The starting design was an antibody Fv, with paired heavy and light variable domains, modelled against a hydrophobin from Terfezia boudieri ATCC MYA-4762. Residues are numbered sequentially along each chain, without an antibody numbering scheme.

Target: MQLLTLAALTLSLFTTLTIADLTHQPTCHTTVYTCKGNIKCCTMPLQTGGTADVAAYCSPLNMTEQGCGVLNPICCRYDAEEALTPRGFTYLGCSNPGITHL

Starting design: VH: QVQLQHSGGGLEQPGGSLRISCAASGFTLTFGKMSWVRQAPGKGLQWVSTIYLNVGITHYADSVRGRFTVSRDTSKNMVYLQMNSLRVEDTALYYCVKKGPGRDFWGQGTLVTVSS VL: DIQMTQSPATLSVSPGETVTLSCRASQSVGMYLAWYRHKAGQAPMILVSGADDLASGAPARFSGSGYGTEFTLTITSLQSEDFAVYYCLQFNNWPYTFGQGTKVEVK

Co-folded model of the target and the binder:
């Protein structure tokens, strides 16, 4: 009983460290966005071809930890120009965010 | 090339009215915001007012709210500042400003002098 | 209203020196801060926007840093055109507010 308890304790400690290590490992389903600015969730993909790139018809709220769902995450500068529209905000001065899978 | 050209400055008496104008060239006044910034003699820069060009929503500094009105005329590509109930402390060089991402465009300024 | 306080009020320095100017906000403005250089007889020139983003056309000797309530502008190797008044502007909240300015003058 005592030897099995000590072995179980050391195995439990090693197993706990191993489980903690595995549970702290990033998965390939975890997406980290990088943005020097605010990430907006927009109905359109980034619109290019003008003097600056446009994020069209976006929520006024920045992306949360839940992400953008089916909407497009777009990085807009802190000084992006904004226009208010009935379908949402449109921003000038945007880019696609950097993407890193963990 | 983007340019902002001022007009309409001058001398007024306290209690009087004056309208100053800012003409844009090289872009249309249909997107983003335009602002008025002033500098009184011997003082720093002060933001005065801003207009959202597409919807016409406006914001004002407390010192001018109720006396000044910012507006735009898209057909003439112009922004205006109507200054009513002028005070001596409104004496300043007035700039129109278009903020863009990573850069600004400033007019040369127009002088408004309020004195008796 | 958010009060912006700049320090020092005046800075006397020689050409070629490196200086750091400070700007403090009475409440957080996040990254919504810009720096301007204003030479007498000219319109103000934007140097930095978004707290640390060098503006288009601004000389590379300018750099900004900070977040929230504390911001700095660093000027390396001062040039003759850098002897001017410098302003910070917060554009997080209406009304937008400038600091009172820092005058950089030749020693």

All structures and binding outcomes here were predicted by computation, and none was measured.

The heavy chain sat over a stretch of target strand carrying both acidic and hydrophobic side chains. Heavy Lys98 and Lys33 formed salt bridges with target Glu81 and Glu82, respectively. Heavy Phe31 lay against Glu81, Ala83, Thr90 and Leu92. In CDR-H2, Tyr52 hydrogen-bonded to Glu82 and joined Val55 against Leu84, whose backbone made a hydrogen bond with heavy Asn54.

The two chains met at target Asp79, a loop residue contacted by the backbone of heavy Gly102 and by light Ser49 and Phe91. Light Met31 and Tyr32 rested on the neighbouring Tyr78, with Tyr32 also hydrogen-bonded to target Asn38, while light Asp52 and Asp53 paired with target Lys36. Each variant was built on, and compared with, the best design so far, which I call the incumbent.

The verdict on light D52Y was reduced predicted binding. Asp52, in CDR-L2, had formed a salt bridge with target Lys36, and with tyrosine there the Fv could not be placed reliably on the target. Losing the charge and adding a bulky ring could both have hurt, though there were no dependable new contacts to inspect. The starting design remained the incumbent.

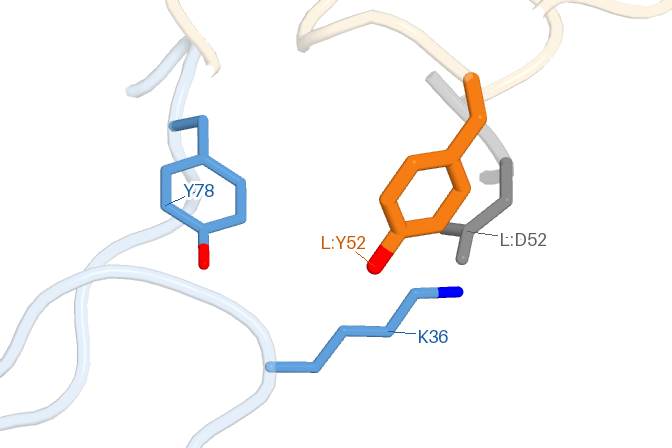
Light D52Y beside target Lys36 and Tyr78, with the old side chain in gray, the new one in orange and target residues in blue. Throughout, dashed lines are the polar contacts of just the one model drawn; the text counts only contacts that most of the models share.

Bearing light M31R and Y32K together, the Fv was predicted to bind more strongly. In CDR-L1, Arg31 lay against target Tyr78 as methionine had. Lys32 only grazed Asn38 and Tyr78, giving up the tyrosine's hydrogen bond and packing. Meanwhile heavy Val55 gained contact with target Thr85 and Pro86, and heavy Pro101 with Asp79. Added positive charge may have suited this acidic surface, or the Fv may have settled better without the ring, but this variant could not apportion the credit. Both mutations were carried forward.

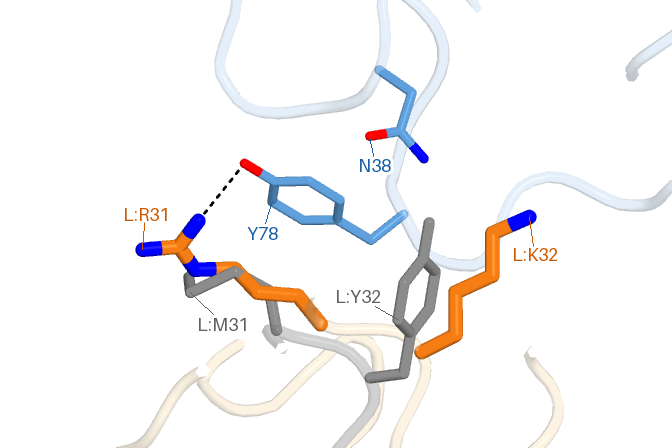
Light M31R and Y32K with target Asn38 and Tyr78.

When heavy V55T was introduced, predicted binding weakened sharply. Val55 had nestled against target Leu84, Thr85 and Pro86, whereas threonine only brushed the first two. Heavy Asn54 recovered a hydrogen bond to the Leu84 backbone, but target Glu81 lost both its packing with heavy Phe31 and its salt bridge with heavy Lys98. Threonine is nearly the shape of valine, so the likely problem was a hydroxyl replacing a methyl against a largely nonpolar patch. Valine stayed.

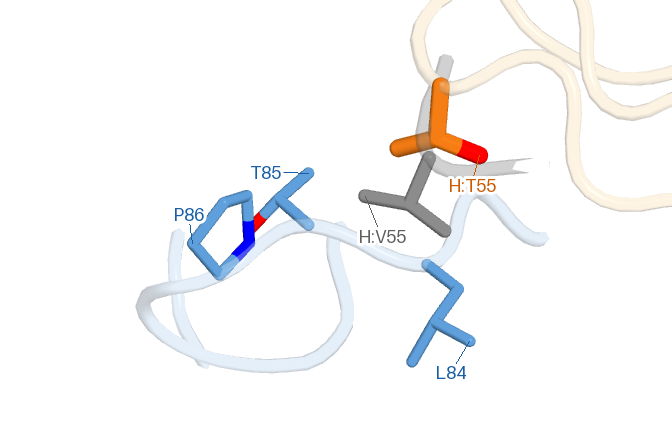
Heavy V55T with target Leu84, Thr85 and Pro86.

Swapping in heavy V55I left the Fv a weaker predicted binder. Isoleucine kept the contact with target Leu84 but lost those with Thr85 and Pro86. It preserved the hydrophobic character and cost less than threonine had, yet its extra carbon apparently spoiled the fit. The position seemed sensitive to size as well as polarity, and the incumbent kept Val55.

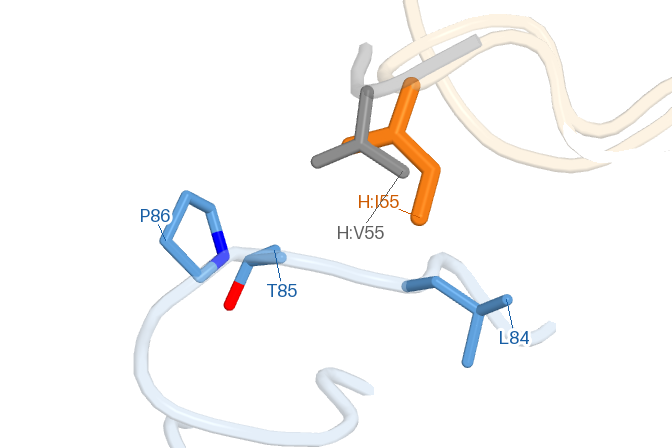
Heavy V55I with target Leu84, Thr85 and Pro86.

With heavy I57Y, predicted binding rose relative to the incumbent. Ile57, further along CDR-H2, had been resting against target Leu84, and tyrosine did the same. A broad aromatic face might cover a leucine more effectively, but the contact partner was unchanged, so that explanation is tentative. Tyr57 joined the two CDR-L1 mutations in the new incumbent.

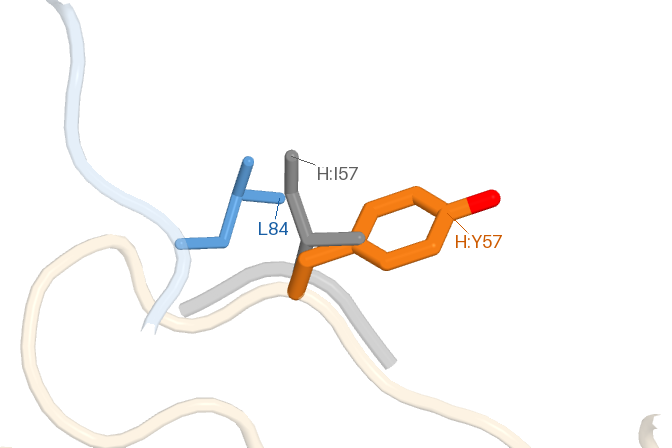
Heavy I57Y with target Leu84.

For light R31I, the verdict was a large drop in predicted binding. Arg31 had lain against target Tyr78, and the isoleucine variant gave no trustworthy binding pose. Arginine and the original methionine are both long and flexible enough to drape over a ring. Isoleucine is shorter and branches next to the backbone, which may have denied it that arrangement or disturbed the loop. Arg31 was retained.

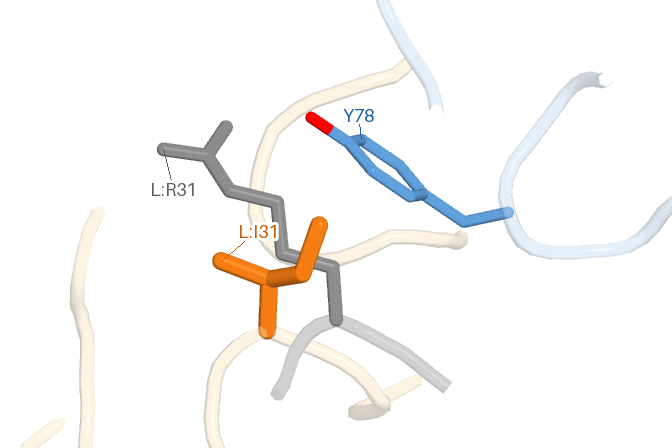
Light R31I with target Tyr78.

Carrying heavy Y57M and light G50D, the Fv was predicted to bind far less strongly. Tyr57 had covered target Leu84, while Gly50, in CDR-L2, had just skimmed Tyr78 and Asp79. The variant's placement was too uncertain to read new contacts from. Methionine removed the aromatic face, and aspartate put both bulk and negative charge near Asp79 where there had been no side chain. Either or both could have been responsible, and neither was kept.

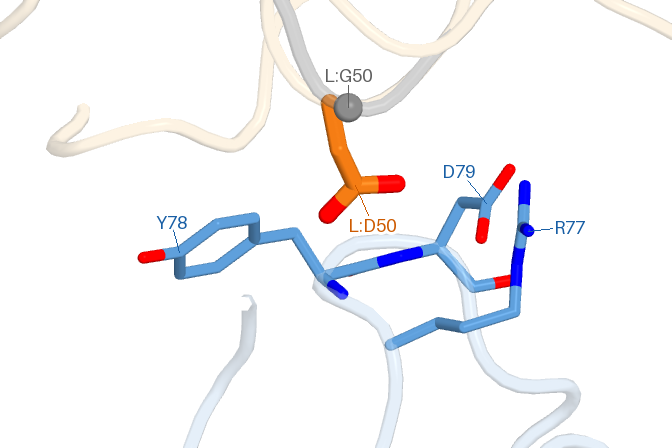
Light G50D with target Arg77, Tyr78 and Asp79, the variant laid onto the earlier design's pose.

Once heavy K99Y was introduced, modelled binding weakened. Lys99, in CDR-H3, had only marginal contact with target Glu81, and so did tyrosine. The visible loss was elsewhere, in the salt bridge between heavy Lys33 and target Glu82. The lysine may have helped through longer-range attraction to the glutamates, or the ring may have nudged its neighbours. The incumbent was unchanged.

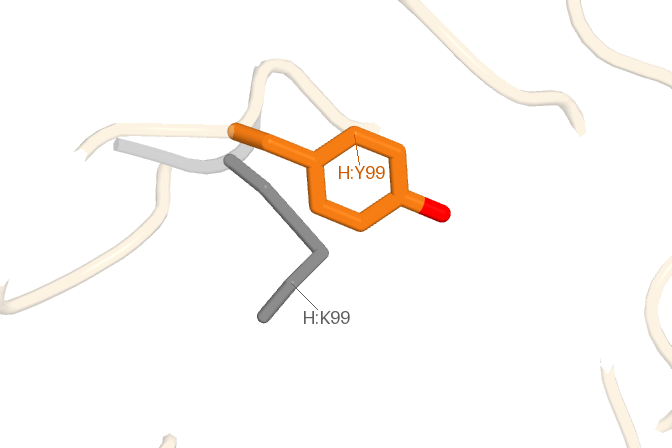
Heavy K99Y, with no target residue close enough to be drawn.

Swapping in heavy G32N made the Fv a much weaker predicted binder. Gly32, between Phe31 and Lys33 in CDR-H1, had sat at the edge of contact with target Glu81, Glu82 and Ala83. Asparagine instead grazed Leu92. Heavy Lys33 picked up packing against Glu81, but heavy Phe31 came away from Thr90. I infer that glycine's small size or backbone freedom let this loop approach the target strand closely. Glycine was kept.

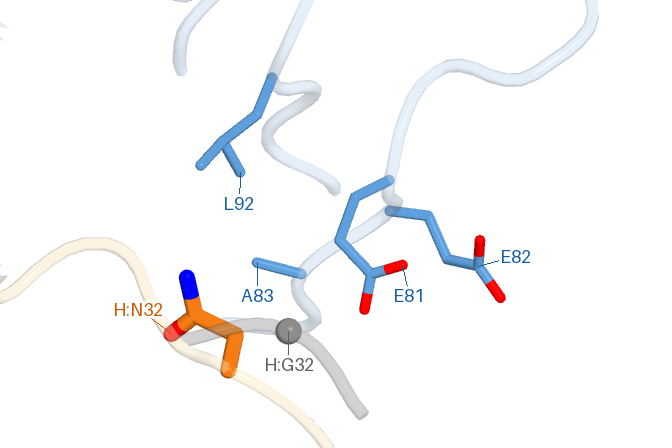
Heavy G32N with target Glu81, Glu82, Ala83 and Leu92.

Heavy N54E brought predicted binding above that of the incumbent. By this stage Asn54 was only loosely in touch with target Leu84, Thr85 and Pro86, whereas glutamate packed against Thr85 and Pro86. No salt bridge appeared, so the benefit plausibly came from the longer side chain reaching this target loop. Glu54 was carried forward.

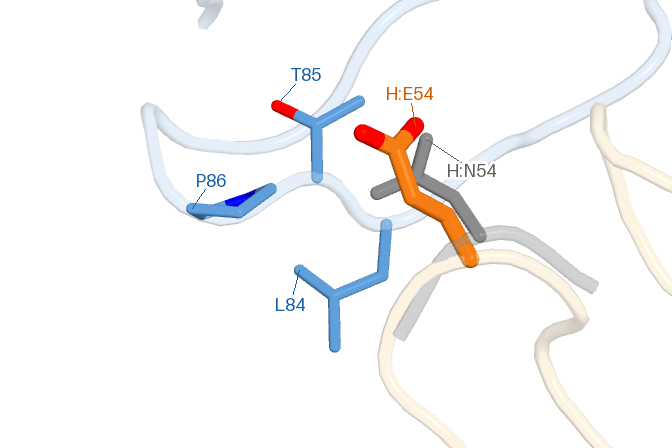
Heavy N54E with target Leu84, Thr85 and Pro86.

The verdict on heavy Y52R was greatly reduced predicted binding. Tyr52 had hydrogen-bonded to target Glu82 while packing against Glu82, Ala83, Leu84 and Phe89. Arginine might seem a natural partner for the glutamate, but it made no persistent contact and the pose shifted. Heavy Phe27, Phe31 and Lys33 found new contacts with target Thr51, Tyr91 and Glu81, respectively. However, Lys33 lost its salt bridge to Glu82, and heavy Glu54 left Thr85 and Pro86. A flexible cation apparently could not replace a ring seated among mostly nonpolar neighbours, and Tyr52 stayed.

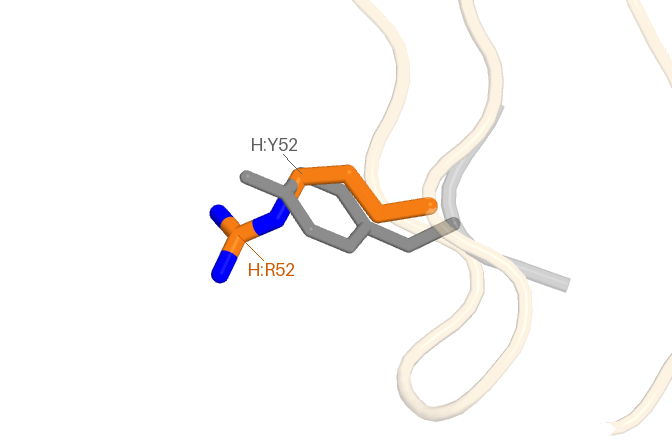
Heavy Y52R, with the old binder laid onto the new pose and no target residue close enough to be drawn.

Bearing heavy Y52F and light D53S, the Fv was expected to bind much less strongly. Phenylalanine kept the ring but lacked the hydroxyl that had bonded to target Glu82, and serine removed the charge with which Asp53 had paired with target Lys36. No convincing pose emerged. Giving up polar anchors on both chains may have been too much, though their separate costs remained unknown. Both mutations were dropped.

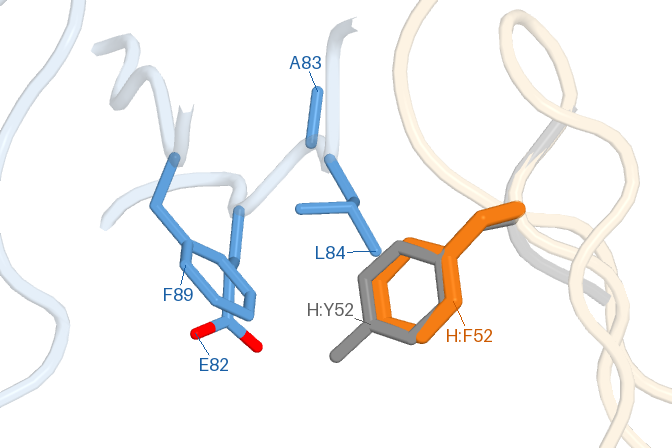
Heavy Y52F with target Glu82, Ala83, Leu84 and Phe89.

When light R31M was introduced, predicted binding stayed about the same. The restored methionine lay against target Tyr78 just as arginine had. Given the isoleucine result, length and flexibility seemed to matter more here than charge. This also suggested that light Y32K had supplied most of the earlier paired gain, although the heavy chain had changed in the meantime. The incumbent kept Arg31.

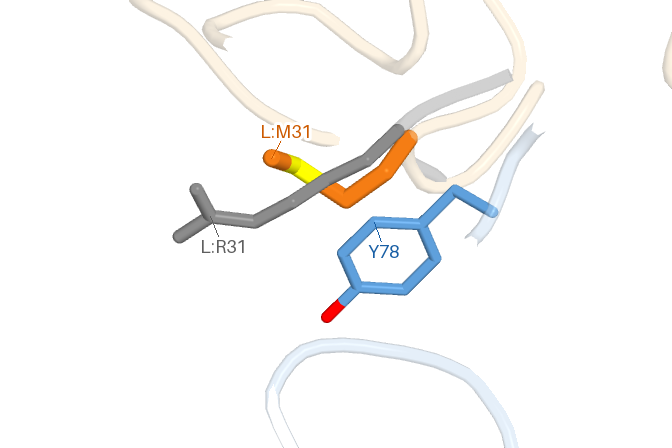
Light R31M with target Tyr78.

Swapping in light F91T left the Fv a far weaker predicted binder. Phe91, in CDR-L3, had pressed against target Asp79, and the smaller threonine held no lasting contact. Heavy Lys99 now packed against Asp79 and hydrogen-bonded to its backbone, but light Ser49 lost its hold on that residue. Light Asp53 lost its salt bridge to Lys36 and ended up near the like charge of Asp79. The ring had probably kept Asp79 in register with its partners, and it was retained.

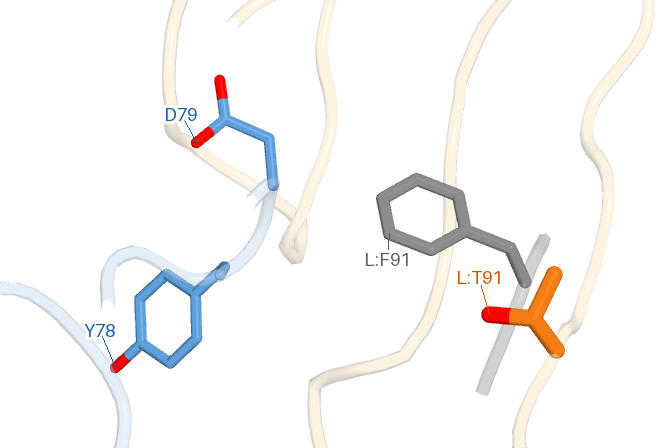
Light F91T with target Tyr78 and Asp79.

With light S49A, predicted binding fell relative to the incumbent. Ser49, a framework residue, had both touched and hydrogen-bonded to target Asp79. Alanine kept the packing but could not make the bond, and light Asp53 again lay close to Asp79. The hydroxyl likely satisfied that carboxylate and helped hold it away from a repelling neighbour. Serine stayed.

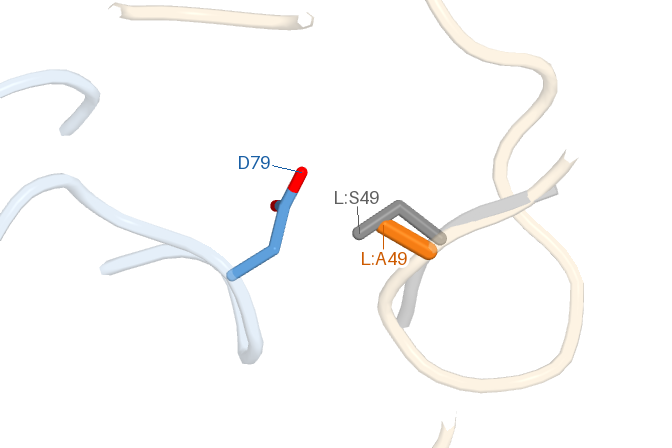
Light S49A with target Asp79.

The best design overall was therefore the one carrying light M31R and Y32K with heavy N54E and I57Y. Its predicted binding was far better than that of the start, and its interface was modelled with confidence.

Final design: VH: QVQLQHSGGGLEQPGGSLRISCAASGFTLTFGKMSWVRQAPGKGLQWVSTIYLEVGYTHYADSVRGRFTVSRDTSKNMVYLQMNSLRVEDTALYYCVKKGPGRDFWGQGTLVTVSS VL: DIQMTQSPATLSVSPGETVTLSCRASQSVGRKLAWYRHKAGQAPMILVSGADDLASGAPARFSGSGYGTEFTLTITSLQSEDFAVYYCLQFNNWPYTFGQGTKVEVK

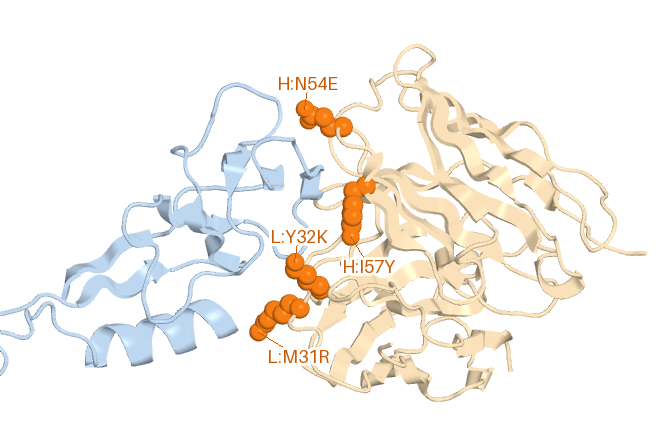
The whole final complex, with the target in pale blue, the binder in pale orange and the side chains that differ from the start as orange spheres.

Taken together, the predictions favored a binder that met the target's charges with specific partners while closely covering the surface around Leu84. On the heavy chain, that meant Lys98 and Lys33 facing target Glu81 and Glu82, with Phe31 lying across Ala83, Thr90 and Leu92. Tyr52 supplied both a ring and a hydrogen bond. Target Leu84 through Pro86 was best served by a compact, nonpolar valine at heavy 55, a tyrosine at 57 and the reach of glutamate at 54.

On the light chain, the models favored Ser49's hydroxyl and Phe91's ring at target Asp79, and the aspartates at 52 and 53 opposite Lys36. Target Tyr78 suited a long, flexible arginine or methionine at light 31, with lysine probably preferable to tyrosine at 32.

The predictions argued against enlarging heavy Gly32, making heavy Val55 larger or more polar, shortening light 31 to a branched isoleucine, and replacing the rings at heavy 52 or light 91 with nonaromatic side chains. They also disfavored trading the charge at light 52 or heavy 99 for tyrosine and, less certainly, bringing negative charge close to target Asp79.